# Mutating a minibinder against RfaH

A tyrosine sits on a strand of RfaH, the transcription/translation regulatory protein of Gammaproteobacteria. Around it, loops rich in hydrophobic residues and a helix bearing acidic side chains form the site for a 66-residue minibinder.

Target sequence: MTDPKWRAVYCKPRQESRAHMHLLNQDYRSFLPLVRTRRRVRGRDRTCIEPMFPRYLFIQLADYREDWGPIRSTRGVVGLVRLGDEVPIVPDDLIDELSIRHDDGGAIDLTAYQALKPNDKVEITAGPFAGYQGLYHARTGEQRAVILLEILNRQQKIQIPTQDIKRA

Starting binder: MPAFLSPEFFRNLDHPVIVLILRYFQMSDEEIEAEIAELEKHADDPQARTQIELARALLERREARR

Co-folded model of the target and the binder:
């Protein structure tokens, strides 16, 4: 007798949320890891929520004691992921790690890892200008960037360590 | 954040990343090290470099949990 194990589900294109919802409605325990990213769409920056692994989600199943048959007939689902004849197990601690990283908005925020572009809004997080917001101007080295701030109605170029700025 | 969870890593793969991760989870440390050695013969291929990074991240994770 083994505890339930996590496994992966292959979804139809762009139907990960549909598959997740219908699996939950059948009382399966499932997890769809989502990420928050920033994209340039038609010249405008836009925040998007999307699957971390496009076309995949996770489901927790008891070995041969649960009925696995309904999974393949679930809307949005192609089937369980297989490696040859086996349905591989996803380690619990990976699922836990992903789950812990979901923030209050229901996603893992990846915008902090995306490259900054000129005129992106940023906030300074440390040093004498902490709390100020400005515009990213340029990168002057691996660890340094120039930020445009408005101070006393004058624009100032300030060099800040890249670790001390975040996207606003 | 582990390297195999980064969005830049996923953008460079032609194959589903989760299937590759699951394959490595089924392999022993010795099998993974042998695969890394084979992949290093083709290190100029971006897909081979990505697979090496993933395999090494898994070995590091296993070592940290011993």
């Amino acid at each position: 007798m083994t505890d339930p194990k996590w496994r992966a589900v292959y979804c139809k294109p762009r139907q990960e949320s549909r598959a997740h919802m219908h699996l939950l409605n059948q009382d399966y325990r499932s997890f769809l890891p989502l990420v928050r990213t920033r994209r340039r769409v038609r010249g405008r920056d836009r925040t998007c929520i999307e699957p971390m692994f496009p076309r995949y989600l996770f489901i927790q199943l008891a070995d041969y004691r649960e009925d696995w048959g309904p999974i393949r007939s679930t809307r949005g689902v192609v089937g369980l992921v297989r490696l040859g004849d086996e349905v591989p197990i996803v380690p619990d601690d990976l699922i836990d790690e992903l789950s812990i990283r979901h923030d209050d908005g229901g996603a893992i925020d990846l915008t902090a890892y995306q490259a900054l572009k000129p005129n992106d809004k940023v906030e300074i997080t440390a040093g004498p200008f902490a709390g100020y917001q400005g515009l990213y101007h340029a990168r002057t080295g691996e660890q340094r960037a120039v930020i445009l701030l408005e101070i006393l109605n004058r624009q100032q170029k300030i060099q800040i360590p890249t670790q001390d700025i975040k996207r606003a | 954040m582990p390297a195999f969870l980064s969005p830049e890593f996923f953008r460079n793969l032609d194959h589903p990343v989760i299937v590759l991760i699951l394959r490595y989870f089924q392999m022993s440390d010795e099998e993974i090290e042998a695969e890394i050695a084979e992949l290093e013969k083709h290190a100029d291929d971006p897909q081979a470099r990505t697979q090496i990074e993933l395999a090494r991240a898994l070995l590091e994770r296993r070592e940290a949990r011993r």

All structures and binding outcomes here are computed predictions, not laboratory measurements.

At the start, the binder's N-terminal loop lies across target M52, F53 and L110, helix 1 runs from target Y56 to P91, and helix 3 meets target D93. Each mutant is built from, and compared with, the working design, the best one so far. All mutations are in the binder.

## F10→L + I18→T

Binder F10, in the loop, rests on target M52 and F53, while I18 in helix 1 lies against target Y56 and F58. The double mutant is predicted to underperform the working design, and no reliable binding arrangement emerges. Both replacements shrink a hydrophobic side chain, and threonine adds a hydroxyl beside aromatic rings. Either could be responsible.

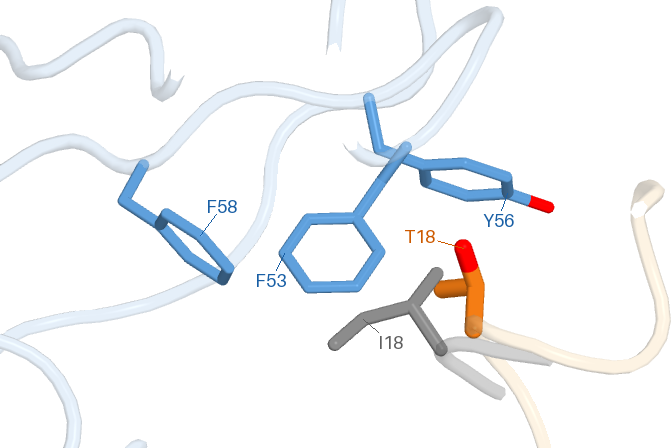
I18→T near target F53, Y56 and F58, with the old side chain gray, the new one orange and target residues blue. Throughout, dashed lines are the polar contacts of just the one model drawn; the text follows the consensus of the predictions, so the two can differ.

## R23→H

R23, in helix 1, only grazes target L83. R23→H is likely detrimental to binding, and the model cannot place the mutant with confidence. So faint a contact explains little, though a short, mostly neutral ring may substitute poorly for a long, flexible cation.

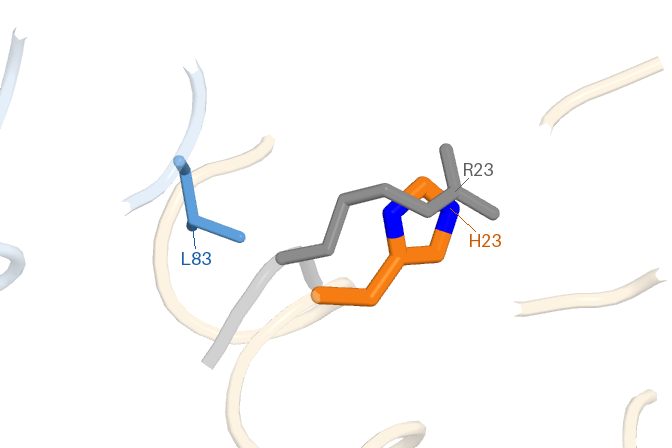
R23→H beside target L83, with the mutant overlaid on the earlier pose.

## L22→I

L22, in helix 1, sits against target P88 and V90. I'd call L22→I a predicted loser for binding, with no dependable docking position. Isoleucine is just as hydrophobic, so shape is the probable cause: branching next to the backbone changes the side chain's reach and suits a helix less well.

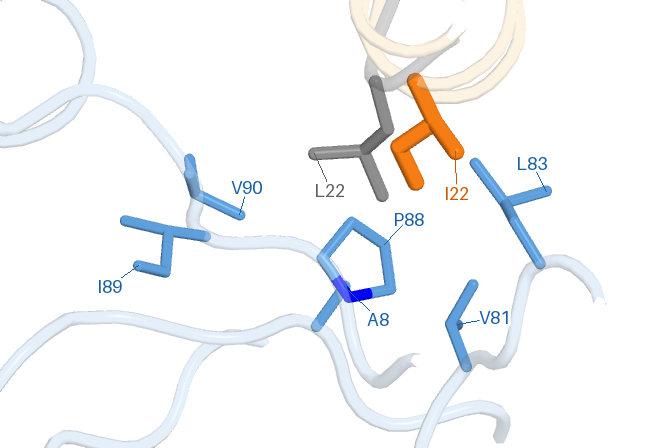
L22→I among target V81, L83, P88 and V90.

## P2→E + L5→Y + F10→K

In the binder's loop, P2 touches target E97, L5 touches M52 and L98, and F10 touches M52 and F53. What follows these mutations is a predicted impairment of binding, and the placement becomes uncertain. Plausible causes, which cannot be separated, are an acid beside an acid, a bulkier ring at position 5 and a charge on a hydrophobic patch.

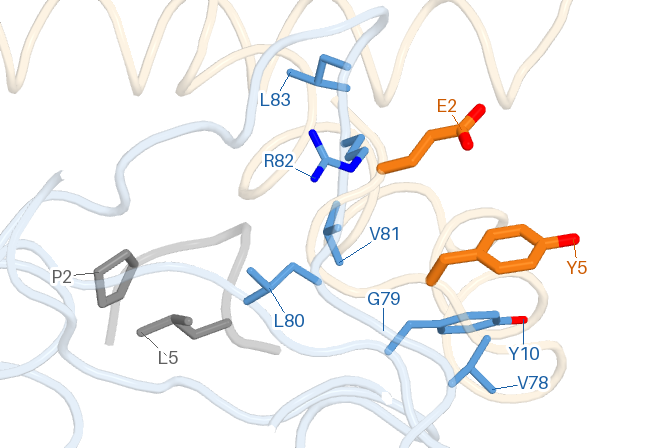
L5→Y and P2→E overlaid on the earlier pose, with target Y10 and V78 through L83.

## R61→Q

R61, in helix 3, forms a salt bridge with target D93. The binder bearing R61→Q is expected to underperform the working design and has no well-defined pose. Glutamine presumably gives up the charge pairing without offering enough surface in return.

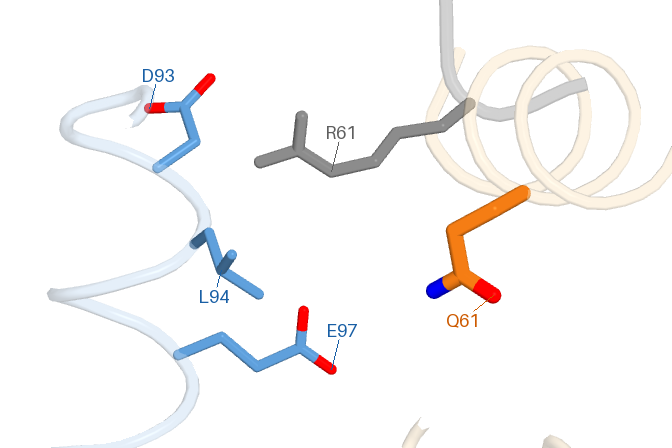
R61→Q near target D93, L94 and E97.

## V19→L + F25→L

Within helix 1, V19 meets target Y56, and F25 covers target P91 and L94. The pair of mutations is likely detrimental to binding, and the modelled complex is unreliable. Enlarging one side chain while shrinking another may upset the helix's fit in this background. The working design is still the starting sequence.

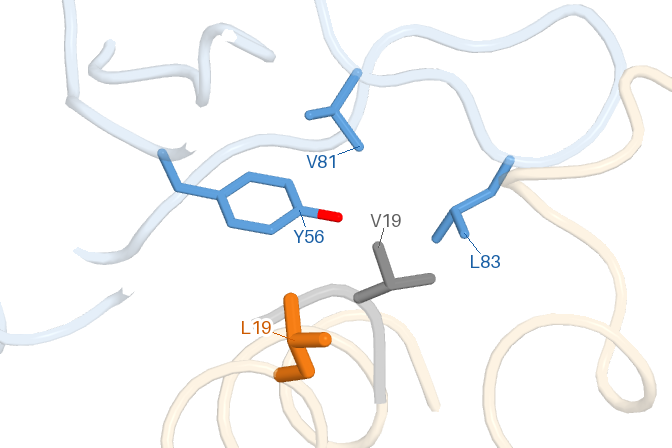
V19→L near target Y56, V81 and L83, overlaid on the earlier pose.

## L22→H + F25→M + R61→I

Binder L22 contacts target P88 and V90, F25 contacts P91 and L94, and R61 pairs with D93. I'd expect this combination to be a loser for binding, and no convincing pose is found. It puts a polar ring on a hydrophobic surface, removes an aromatic ring and abandons a salt bridge, so the blame cannot be assigned.

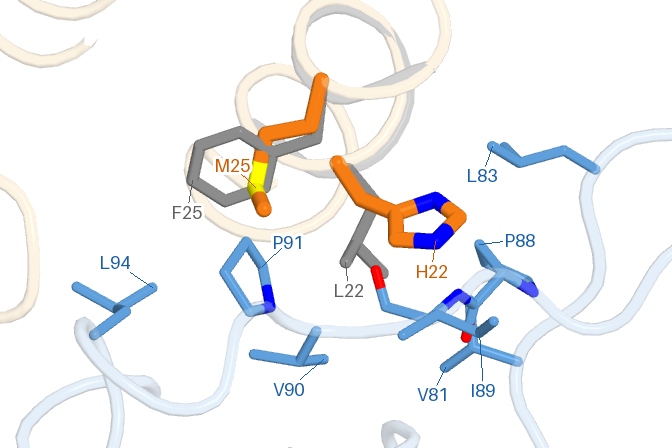
L22→H and F25→M overlaid on the earlier pose, near target P88, V90, P91 and L94.

## L5→V + I18→F + L22→M

Binder L5 lies against target M52 and L98, I18 against Y56 and F58, and L22 against P88 and V90. The three mutations have no net effect on predicted binding, and they are not kept.

The binder moves, and F18 spreads over target A8, F53, Y56 and F58. Binder H15 gains contact with target Y10 and a hydrogen bond to Y56, while binder R11 pairs with target E50. However, V5 loses steady contact and M22 retains only P88. Gains and losses appear to cancel.

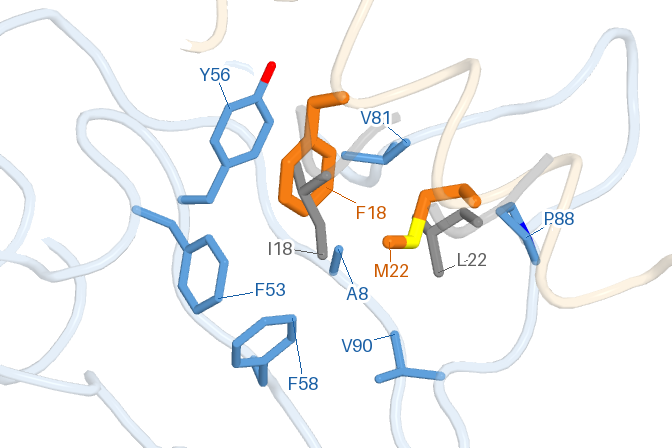
I18→F and L22→M with target A8, F53, Y56, F58 and P88.

## Q51→K + R61→W

Both positions are in helix 3, where Q51 makes no lasting target contact and R61 pairs with target D93. The mutant is predicted to outperform the working design and takes its place.

W61 lies against target L94 and hydrogen-bonds to E97, while K51 still makes no steady contact. As the binder shifts, its R11 forms a salt bridge with target E50 but also approaches the like-charged R39. Tryptophan's broad ring and NH donor may repay the lost salt bridge as glutamine could not, although neither mutation is tested alone.

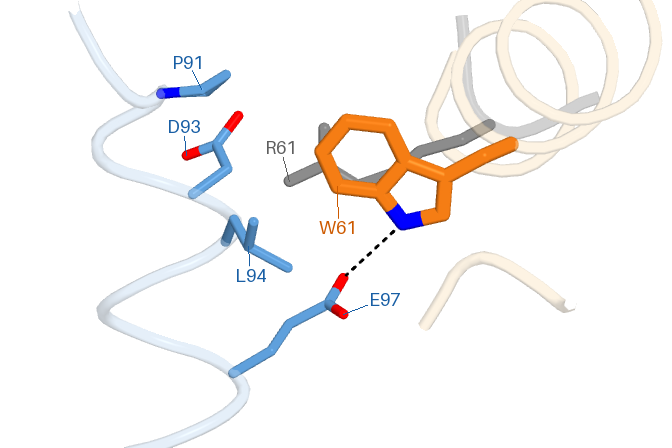
R61→W beside target P91, D93, L94 and E97.

## F25→L

Binder F25 spans target P91 and L94. F25→L is likely beneficial for binding, and it is carried forward.

L25 touches only P91, but the binder resettles: P16 and V19 gain contact with target Y56, and I18 with F58. R11 leaves both E50 and R39. The smaller side chain may let helix 1 seat better on the aromatic patch, now that K51 and W61 are present.

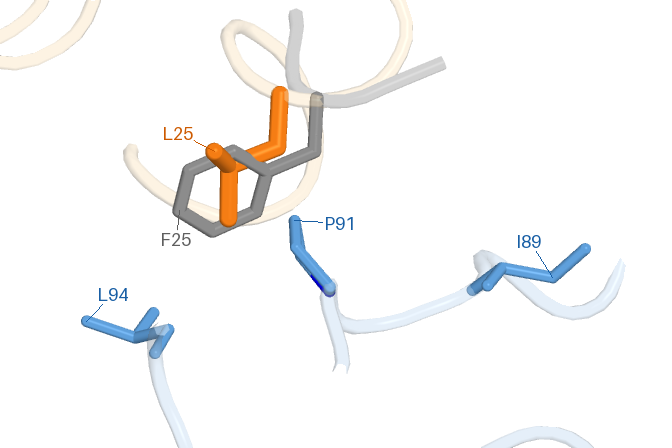
F25→L near target I89, P91 and L94.

## V19→L

Binder V19 rests against target Y56. I'd call V19→L a predicted winner for binding, and it joins the working design.

L19 merely brushes target Y56, V81 and L83, so the benefit probably comes from the accompanying shift. Binder P7 and E8 reach target Y113, and L13 reaches M52, while F10 leaves F53, P16 leaves Y56 and I18 leaves F58. The same two leucines, at 19 and 25, fared worse in the starting sequence, so their value appears to depend on the helix 3 mutations.

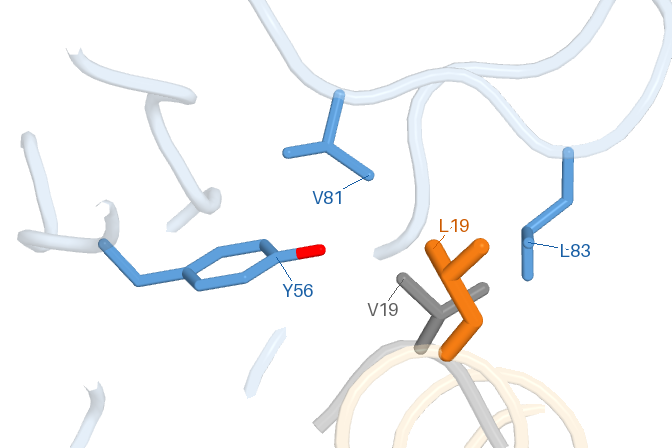
V19→L among target Y56, V81 and L83.

## P2→K + L25→R + R65→K

Binder P2 touches target L94 and E97, and L25 touches P91. R65, in helix 3, forms salt bridges with D93 and E97. What follows is a large predicted impairment of binding, with no trustworthy pose. Arginine is a poor chemical match for P91, the loop loses a rigid proline, and lysine may bridge two acids less easily. Any of these could contribute.

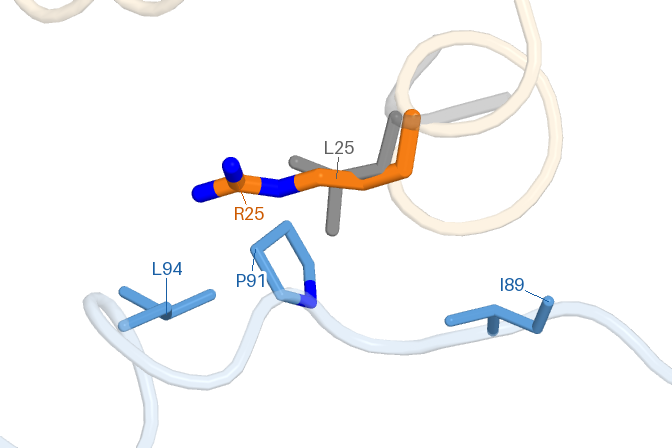
L25→R overlaid on the earlier pose, near target I89, P91 and L94.

## M1→V + P2→A + L5→I

Binder M1 contacts target M52, R101 and I108, P2 contacts L94 and E97, and L5 contacts M52, F53 and L98. The mutant is predicted to fall far below the working design.

V1 retains only R101, A2 has no steady partner, and I5 just skims M52, L94 and L98. Binder E8 and L13 also lose their contacts. New ones from F10, L22 and L25 apparently cannot make up for a loop whose shorter or differently branched side chains cover less of the target.

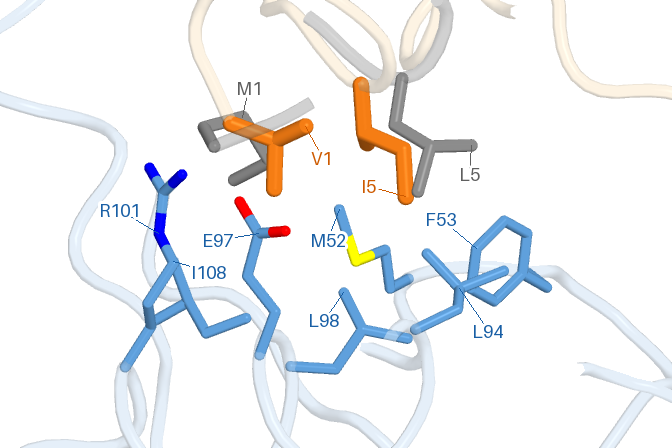
L5→I and M1→V near target M52, F53, L98, R101 and I108.

## Q26→N

Q26, in helix 1, touches target P88 and hydrogen-bonds to the backbone of I89. Q26→N is likely neutral for binding, and the working design stays unchanged. The shorter amide keeps both interactions and also lies against I89, while binder L22 reaches target A8. Either amide seems able to serve here.

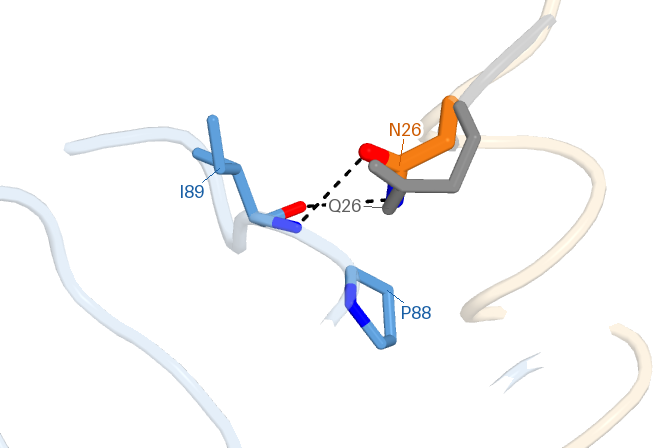
Q26→N beside target P88 and I89, with the old binder overlaid on the new pose.

## R11→A + R23→K + Q26→N

Binder R11, in the loop, now has no steady partner. R23 grazes target L83, and Q26 meets P88 and the I89 backbone. I'd call this set a predicted winner for binding, and all three mutations are kept.

A11 makes no steady contact, K23 still grazes L83, and N26 keeps the hydrogen bond while lying against P88 and I89. Binder F4 loses contact with target L94. These contacts do not explain the gain. Since Q26→N alone is neutral, one or both arginine replacements probably matter.

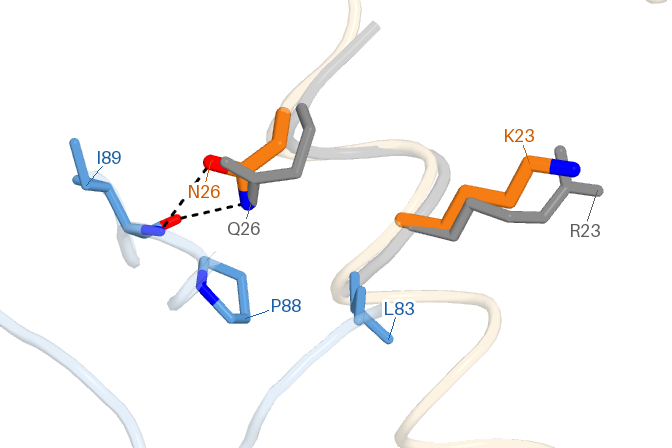
Q26→N and R23→K with target L83, P88 and I89.

## M1→Q + I18→T + Q47→E

Binder M1 lies against target M52 and R101, and I18 against F53 and Y56. Q47, in helix 3, has no regular target contact. Predicted binding is severely impaired by these mutations, and the binder's placement is uncertain. Making two hydrophobic contacts polar is a plausible cause. I18→T has now appeared in two unfavorable mutants, though never alone.

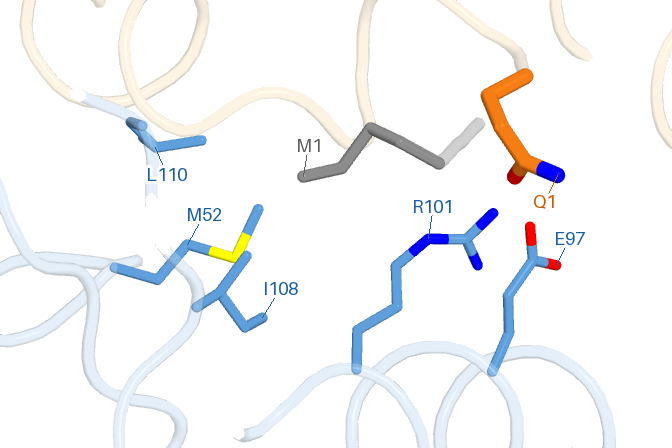
M1→Q overlaid on the earlier pose, near target M52, R101 and I108.

## F4→G

F4, in the binder's loop, no longer touches the target steadily. The binder bearing F4→G is predicted to underperform the working design by a wide margin.

G4 makes no steady contact either, but the binder shifts. M1 loses target M52 and R101, and P2 loses E97, although P7 gains R101, F10 gains F53 and L19 gains Y56. The phenylalanine may brace the loop, which glycine would leave more flexible.

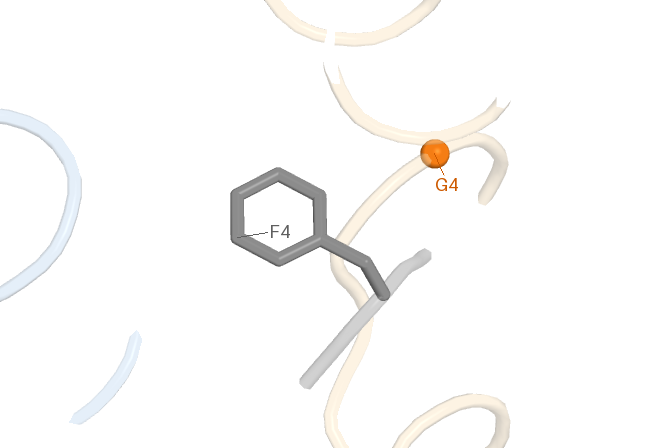
F4→G, with the old binder overlaid on the new pose and no target residue close enough to draw.

## L58→V

L58, in helix 3, has no persistent target contact. L58→V is likely to be strongly detrimental to binding.

V58 also stays clear of the target, yet the pose changes, and binder F10 gains target M52 as M1 loses it. That exchange hardly explains so large an effect. The smaller, β-branched valine may disturb the helix or the binder's internal packing.

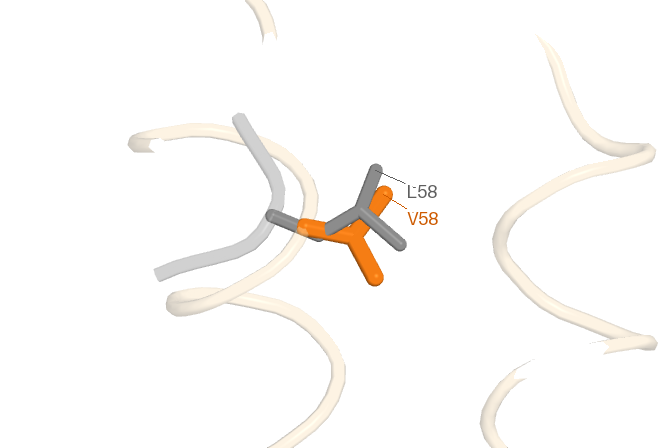
L58→V, with no target residue close enough to draw.

## The resulting design

The best design carries R11→A + V19→L + R23→K + F25→L + Q26→N + Q51→K + R61→W. It is predicted to bind far better than the start, with a confidently modelled interface.

Final binder: MPAFLSPEFFANLDHPVILLILKYLNMSDEEIEAEIAELEKHADDPQARTKIELARALLEWREARR

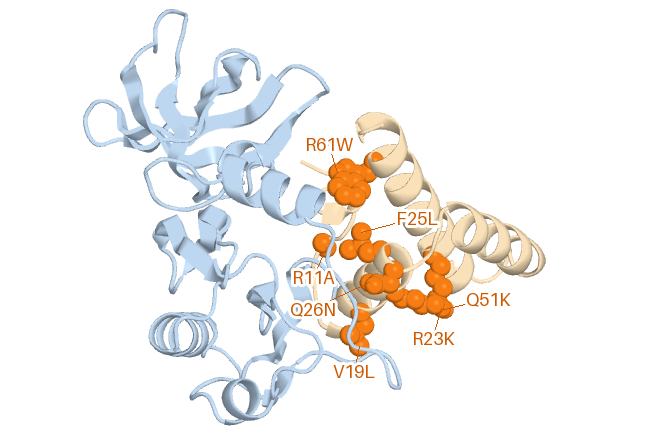
The final complex, with the target pale blue, the binder pale orange and side chains that differ from the start as orange spheres.

## What RfaH asks of a binder

The predictions favor broad hydrophobic coverage with a few polar anchors. In the binder's loop, M1, L5 and L13 cover target M52 and its surroundings, P2 meets L94 and E97, and P7 and E8 reach Y113.

Along helix 1, the favored design has a large hydrophobic residue at 18 for target F53 and Y56, with H15 hydrogen-bonding to that tyrosine. Leucine at 22 covers P88, and an amide at 26 meets the I89 backbone. On helix 3, W61 and R65 supply a ring for target L94 and partners for D93 and E97. With K51 and W61 present, leucines are preferred at 19 and 25.

The predictions disfavor isoleucine at 22, histidine at 23 and glutamine at 61. Combinations that shorten the loop's contacting side chains, or put polar groups on the hydrophobic patches, also tend to fare badly. Binder F4 and L58 are best retained: neither steadily touches the target, but both seem to support the residues that do.